# Design review: a nanobody against a DNA-binding protein

Target, a DNA-binding protein: MKQRKIPLRKSVVSGEMKPKKEMVRITRSKEGEVSIDPTGKMPGRGAYVSLEPEEVQQAWDKKILDRVLETTLTDEFYQELLDYVTHQKARKELFGK

Starting nanobody: QVQLVESGGGLVQAGGSLRLSCAASGFTFSRNPMGWYRQAPGKQRELVAAISDGGETNYADFVEGRFTISRGNAKNTVYLQMNSLSVEDTAVYYCATYVRPPGGPGEWYWGQGTQVTVSS

Here is the predicted structure of the unmutated complex.
């Protein structure tokens, strides 16, 4: 018997459903502050992207997160997210987590 | 441009030791995890050891405590101290990292490799 109880989330970029642990959450607080949410537990409106730097680049090019979170994200924030996802991808491949 | 250059390989008798070095340039070394891989003839390349930017380490099971990965951020260099070597450790050893240069796609970067040959 094999049973999967891993919560899934949809990428706002690709539309793919993936395990939450393989994704990155971005939040907008009710005060309007946008941040990367490493735990997935920060309050506010959230959006998920895959742990793939090219997906983040596509989101940046098309301003997908601005639309989904209904606010303007700075180029500095998109760069920070890209750096974060790149680092986390490398870490997952080298450390398995 | 990203560049990784391994050194320190050679011929060593079983039970001996070698210290490998990997000099890195073209990216922010201190902010990137680094890995050592090896590939023996006719085998797939496999992870040997990894070290995070914060110093956390990961070792393959076959290392069995014999190897130590370390990094010198001031010298942009990652090291692999290999002790108690056996013939099964004979391979080309590569250092690697995943880096995304500005405006480009993320890629794994590899050095040219350094040969380690363990004789009985």

All structures here are modelled, and every verdict on binding is a prediction drawn from them, not a measurement.

## CDR3 and CDR2

Round 1 changes binder arginine 100 to serine and glycine 106 to leucine (numbering is sequential along each chain). Predicted affinity falls sharply. In the parent, the best design so far, Arg100 forms a salt bridge with target Glu54, hydrogen-bonds to Gln57 and rests on Leu82 and Thr86, while the Gly106 backbone bonds to Glu54. The variant has no reliable pose, and neither CDR3 edit can be blamed alone.

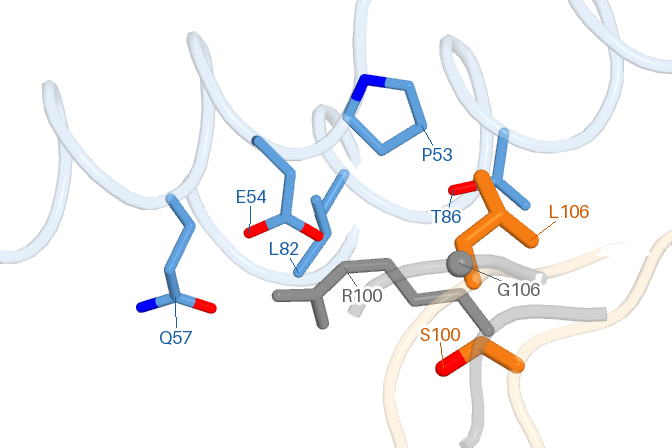
Arginine 100 to serine and glycine 106 to leucine on the parent's pose near target Glu54 and Gln57, with old side chains gray, new ones orange and target residues blue. These views use one predicted model apiece and draw its polar contacts as dashes; the text follows the consensus of the predictions, so the two can differ.

Round 2 changes glutamate 56 and tyrosine 98 to methionine. The variant is predicted to perform far worse than the parent. Binder Glu56 pairs with target Arg91, and Tyr98 lies against target Pro53, Thr86, Lys89 and Ala90. Methionine offers neither charge nor ring, which may be why no clear binding mode emerges.

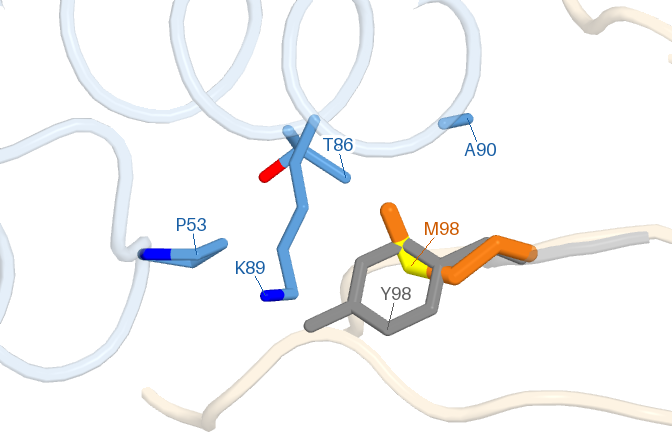
Tyrosine 98 to methionine on the parent's pose, near target Pro53, Thr86, Lys89 and Ala90.

## CDR1 and the target's last helix

In round 3, proline 33 to tyrosine leaves the nanobody a stronger predicted binder. Pro33 reaches only target Ala90 and Leu94. Tyr33 adds His87, Arg91 and Phe95, with a hydrogen bond to Arg91, so it probably helps by covering more of the helix. Meanwhile, binder Arg100 trades target Glu54 and Gln57 for Asp83. The edit is kept.

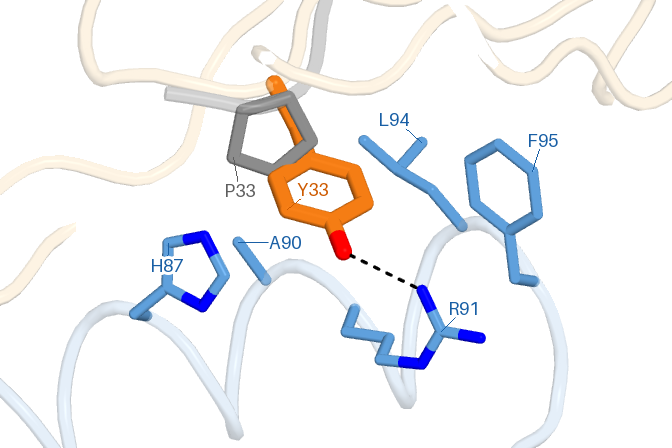
Proline 33 to tyrosine, with target His87, Ala90, Arg91, Leu94 and Phe95.

Round 4 examines tyrosine 33 to valine. Modelled binding is diminished. Valine still meets target His87, Arg91, Leu94 and Phe95, but loses Ala90 and the hydrogen bond, suggesting that a short hydrophobic side chain does only part of the job.

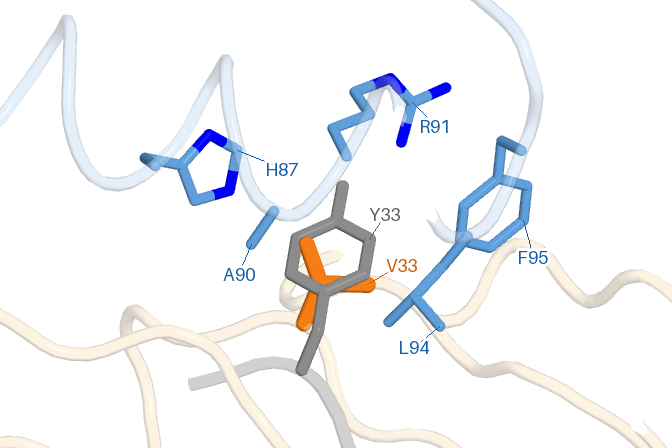
Tyrosine 33 to valine, with target Ala90, Arg91 and Leu94.

## The middle of CDR3

In round 5, glycine 104 to histidine makes predicted binding stronger. Neither residue keeps a stable contact with the target, so direct contacts do not explain the gain. Binder Arg100 leaves target Asp83 and returns to Glu54 and Gln57, perhaps reflecting a change in loop shape. His104 joins Tyr33 in the parent.

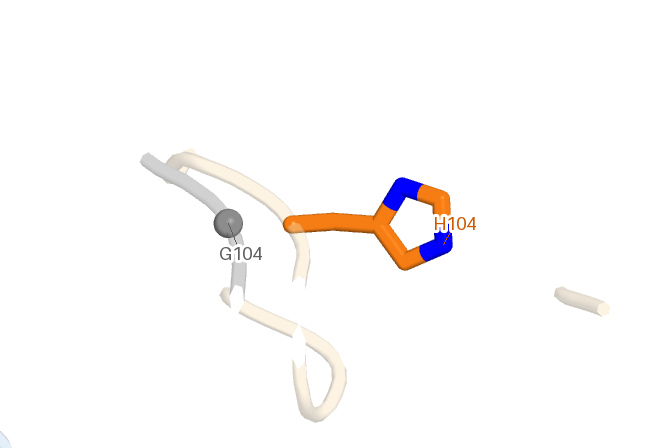
Glycine 104 to histidine, with no target residue near enough to draw.

## The three loops along the helix

Round 6 changes tyrosine 33 to tryptophan and alanine 50 to valine. Computed affinity is severely compromised. Both parent residues touch target Leu94 and Phe95, so enlarging them together may crowd one patch, though the variant's placement is too uncertain to confirm this.

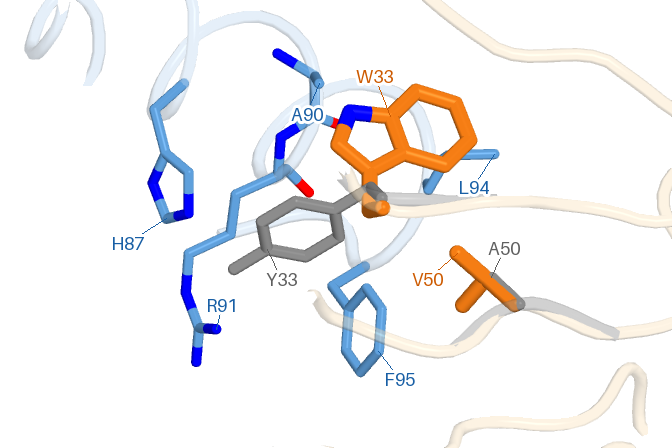
Tyrosine 33 to tryptophan and alanine 50 to valine on the parent's pose, near target Leu94 and Phe95.

Round 7 combines glutamate 56 to methionine with tyrosine 98 to aspartate. The variant is expected to perform far below the parent. It finds no dependable pose, plausibly because it gives up the salt bridge to target Arg91 and puts a short acid where a ring covers target Pro53 and Ala90.

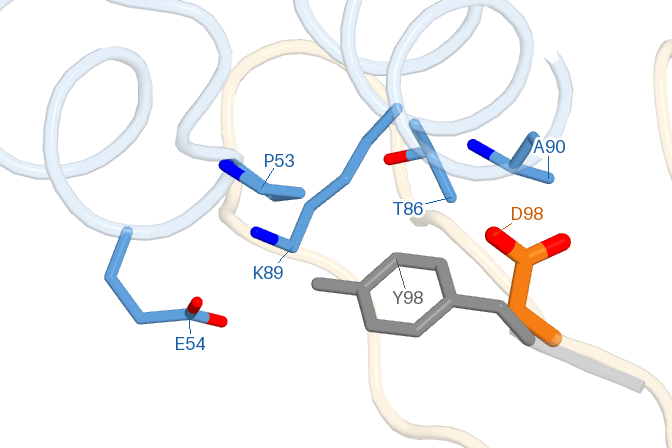
Tyrosine 98 to aspartate on the parent's pose, near target Pro53, Glu54 and Ala90.

In round 8, threonine 57 to tyrosine with arginine 100 to valine leaves a much weaker predicted binder. Binder Thr57 only grazes target Phe95, whereas Arg100 makes polar bonds to target Glu54 and Gln57 that valine cannot. That loss is a plausible cause, but the edits are not separated and the pose is unresolved.

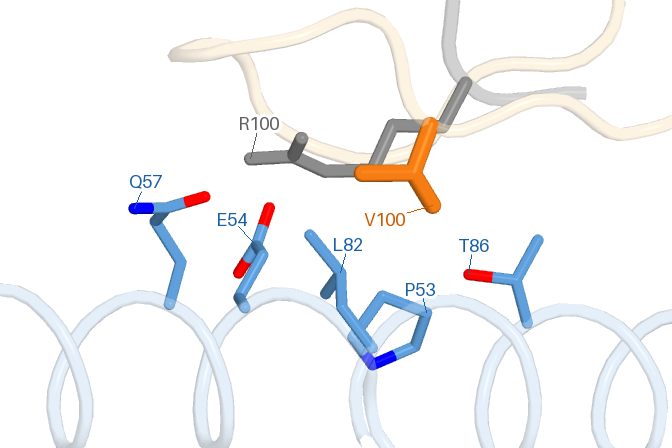
Arginine 100 to valine, with target Glu54, Gln57 and Leu82.

Round 9 examines asparagine 58 to methionine with arginine 100 to glutamine. Predicted binding is greatly diminished. Binder Asn58 hydrogen-bonds to the backbone of target Leu94 and leans on Phe95. Methionine lacks its amide, and glutamine lacks the charge that pairs with target Glu54. Either loss could explain why no trustworthy pose results.

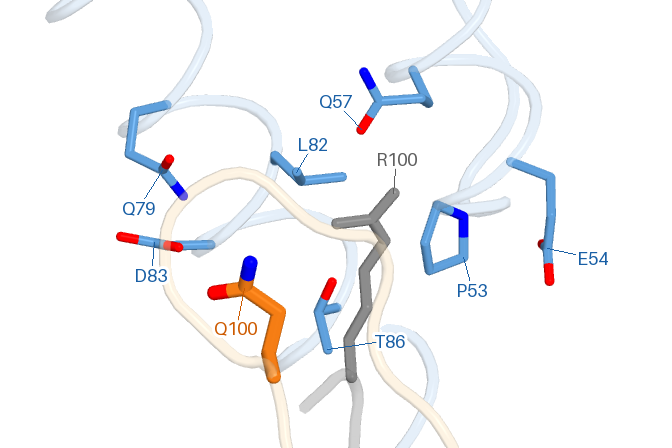
Arginine 100 to glutamine, with target Glu54, Gln57 and Asp83.

## Around target Arg91, Leu94 and Phe95

In round 10, glycine 35 to threonine makes modelled binding far weaker. Gly35, in CDR1, just brushes target Leu94. The variant cannot be placed reliably, perhaps because there is no room for a branched side chain here.

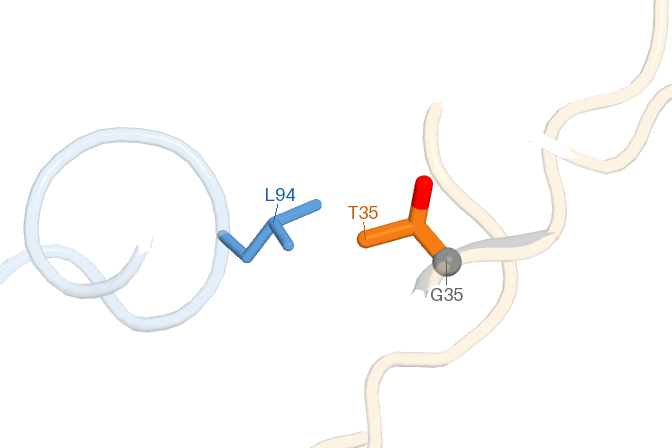
Glycine 35 to threonine on the parent's pose, near target Leu94.

Round 11 changes tyrosine 33 to glutamate. Predicted affinity drops steeply. Glu33 gains a salt bridge to target Arg91 and a hydrogen bond to His87, but loses Ala90, and binder Asp53 no longer packs against His87. The new bonds may not repay the cost of partly burying a charge near the binder's other acids.

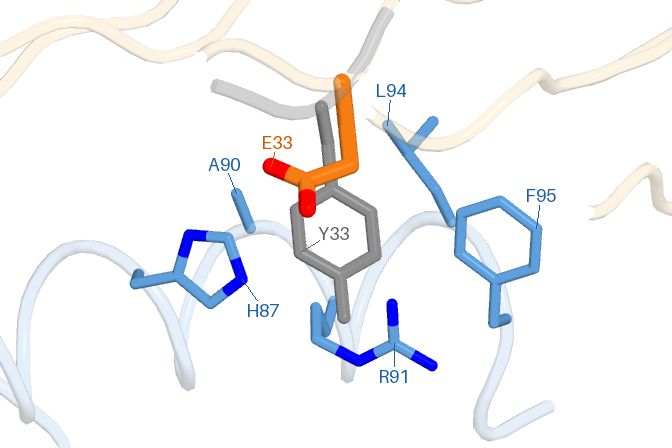
Tyrosine 33 to glutamate, with target His87, Ala90 and Arg91.

In round 12, the tyrosine 33 to serine variant is predicted to perform worse than the parent. Serine only skims target Arg91, Leu94 and Phe95, and binder Asp53 loses both its hydrogen bond and its packing with target His87. The tyrosine may therefore also steady a neighbouring contact.

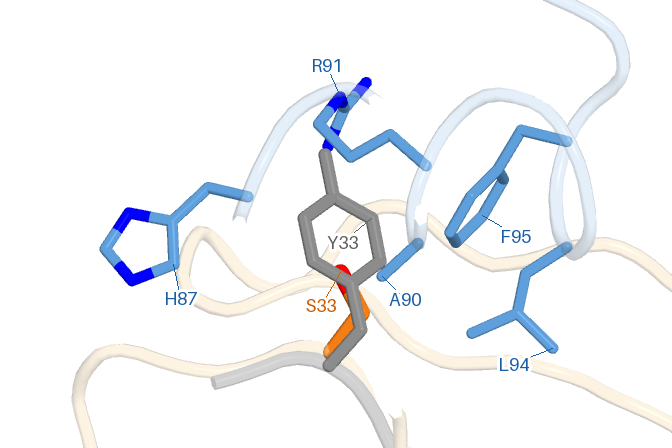
Tyrosine 33 to serine, with target His87, Arg91, Leu94 and Phe95.

In round 13, tyrosine 33 to phenylalanine leaves a far weaker modelled binder. Only the hydroxyl is removed, yet no convincing pose remains. This hints that the hydrogen bond to target Arg91 matters, but valine also lacks it and suffers less, so the contacts do not explain the size of the drop.

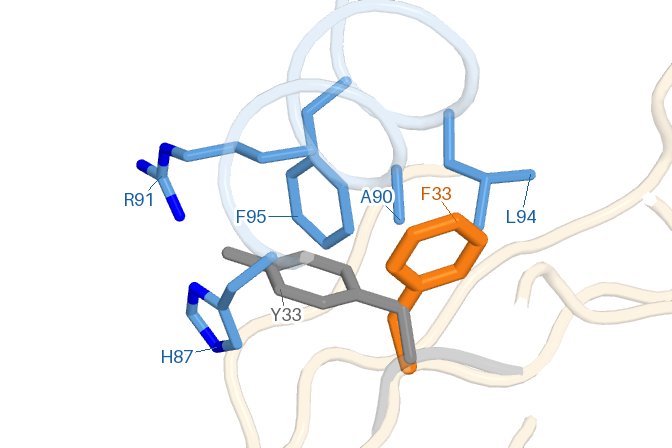
Tyrosine 33 to phenylalanine on the parent's pose, near target His87 and Arg91.

Round 14 examines serine 52 to methionine. Computed binding is heavily reduced. Ser52, in CDR2, lightly touches target Phe95. The variant has no settled pose, possibly because a long side chain obstructs the approach of that ring.

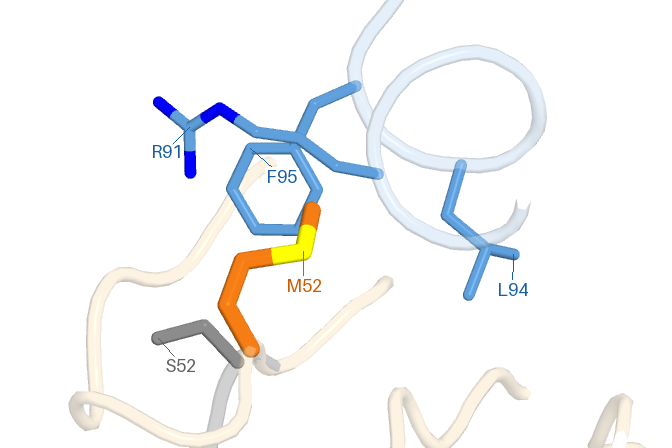
Serine 52 to methionine on the parent's pose, near target Arg91, Leu94 and Phe95.

In round 15, tyrosine 33 to alanine makes predicted binding much weaker. A methyl group presumably cannot span the target helix from His87 to Phe95, and the pose becomes uncertain. The contacts do not say why the similarly small serine loses less.

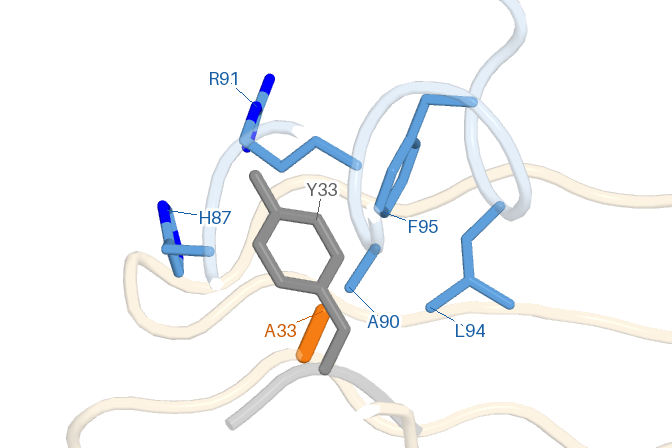
Tyrosine 33 to alanine, with target His87, Arg91 and Phe95.

## Around target Pro53 and Thr86

Round 16 changes isoleucine 51 to tyrosine and tyrosine 98 to tryptophan. Expected affinity is far lower. Binder Ile51 hardly reaches target Phe95, while Tyr98 fits among target Pro53, Thr86, Lys89 and Ala90. Extra bulk might disturb CDR2 or that fit, but there is no credible pose to show which.

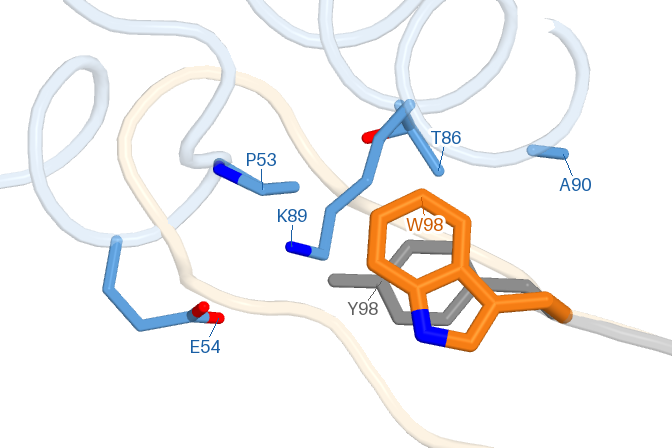
Tyrosine 98 to tryptophan on the parent's pose, near target Pro53, Thr86 and Lys89.

Round 17 pairs arginine 31 to lysine with glycine 106 to alanine. The variant is predicted to outperform the parent. Binder position 31 grazes target His87 either way. Ala106 exchanges glycine's backbone bond to target Glu54 for packing against Pro53 and Thr86. Binder Pro105 also leaves Glu54, and Arg100 moves from target Glu54 and Gln57 to Asp83. The added packing may contribute, though neither edit is tested alone. Both are kept.

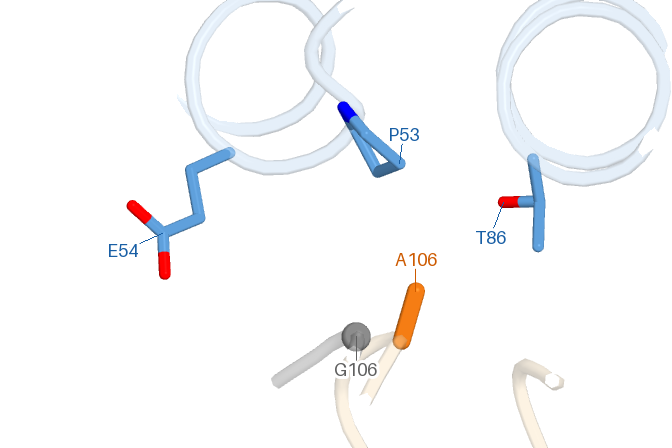
Glycine 106 to alanine, with target Pro53, Glu54 and Thr86.

## CDR2 against target His87 and Leu94

Round 18 examines alanine 50 to glycine with aspartate 53 to isoleucine. Modelled binding is reduced. Gly50 loses target Leu94 and scarcely meets Phe95, while Ile53 touches target His87 without aspartate's hydrogen bond. Binder Arg100 also swaps target Asp83 for Gln57, and Ala106 loses target Thr86, so several losses may add up.

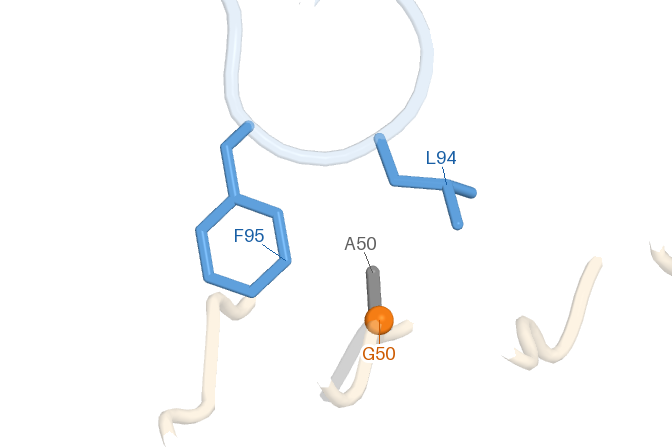
Alanine 50 to glycine, with target Leu94 and Phe95.

## The whole interface

The best design comes from round 17 and carries arginine 31 to lysine, proline 33 to tyrosine, glycine 104 to histidine and glycine 106 to alanine. It is predicted to bind far better than the start, with a confidently modelled interface.

Final nanobody: QVQLVESGGGLVQAGGSLRLSCAASGFTFSKNYMGWYRQAPGKQRELVAAISDGGETNYADFVEGRFTISRGNAKNTVYLQMNSLSVEDTAVYYCATYVRPPGHPAEWYWGQGTQVTVSS

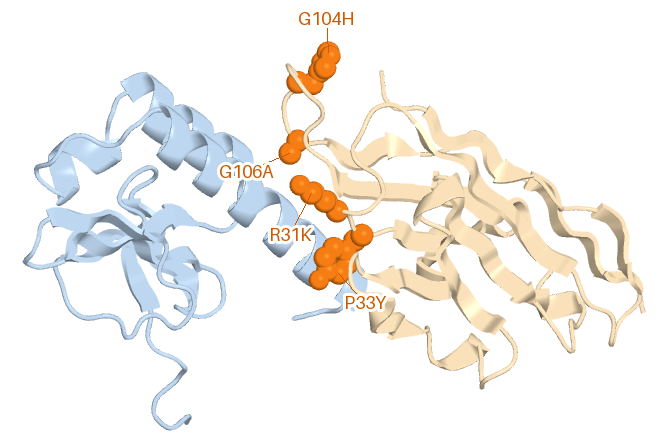
The final complex, with the target pale blue, the binder pale orange and side chains that differ from the start as orange spheres.

The predictions favor a binder that covers the target helix and surrounds its Leu94 and Phe95. Tyrosine at binder position 33, combining broad packing with a hydrogen bond, beats every alternative tried. Binder Tyr37, Leu47, Ala50 and Trp108 supply further hydrophobic contact with Leu94, while Tyr98 and the small Ala106 cover target Pro53 and Thr86.

Around this core, the favored design keeps polar partners: binder Asp53 for target His87, Glu56 for Arg91 and Lys97, and Asn58 for the Leu94 backbone. Binder Arg100 supplies a positive charge for target Asp83 or Glu54, and improved designs occur with either pairing. Support for these residues, and for Tyr98, comes from contacts and paired edits only.

The predictions argue against replacing binder Tyr33, even with phenylalanine, against stripping the polar partners, and against adding bulk at Gly35 or Ser52, where a light contact need not mean spare room.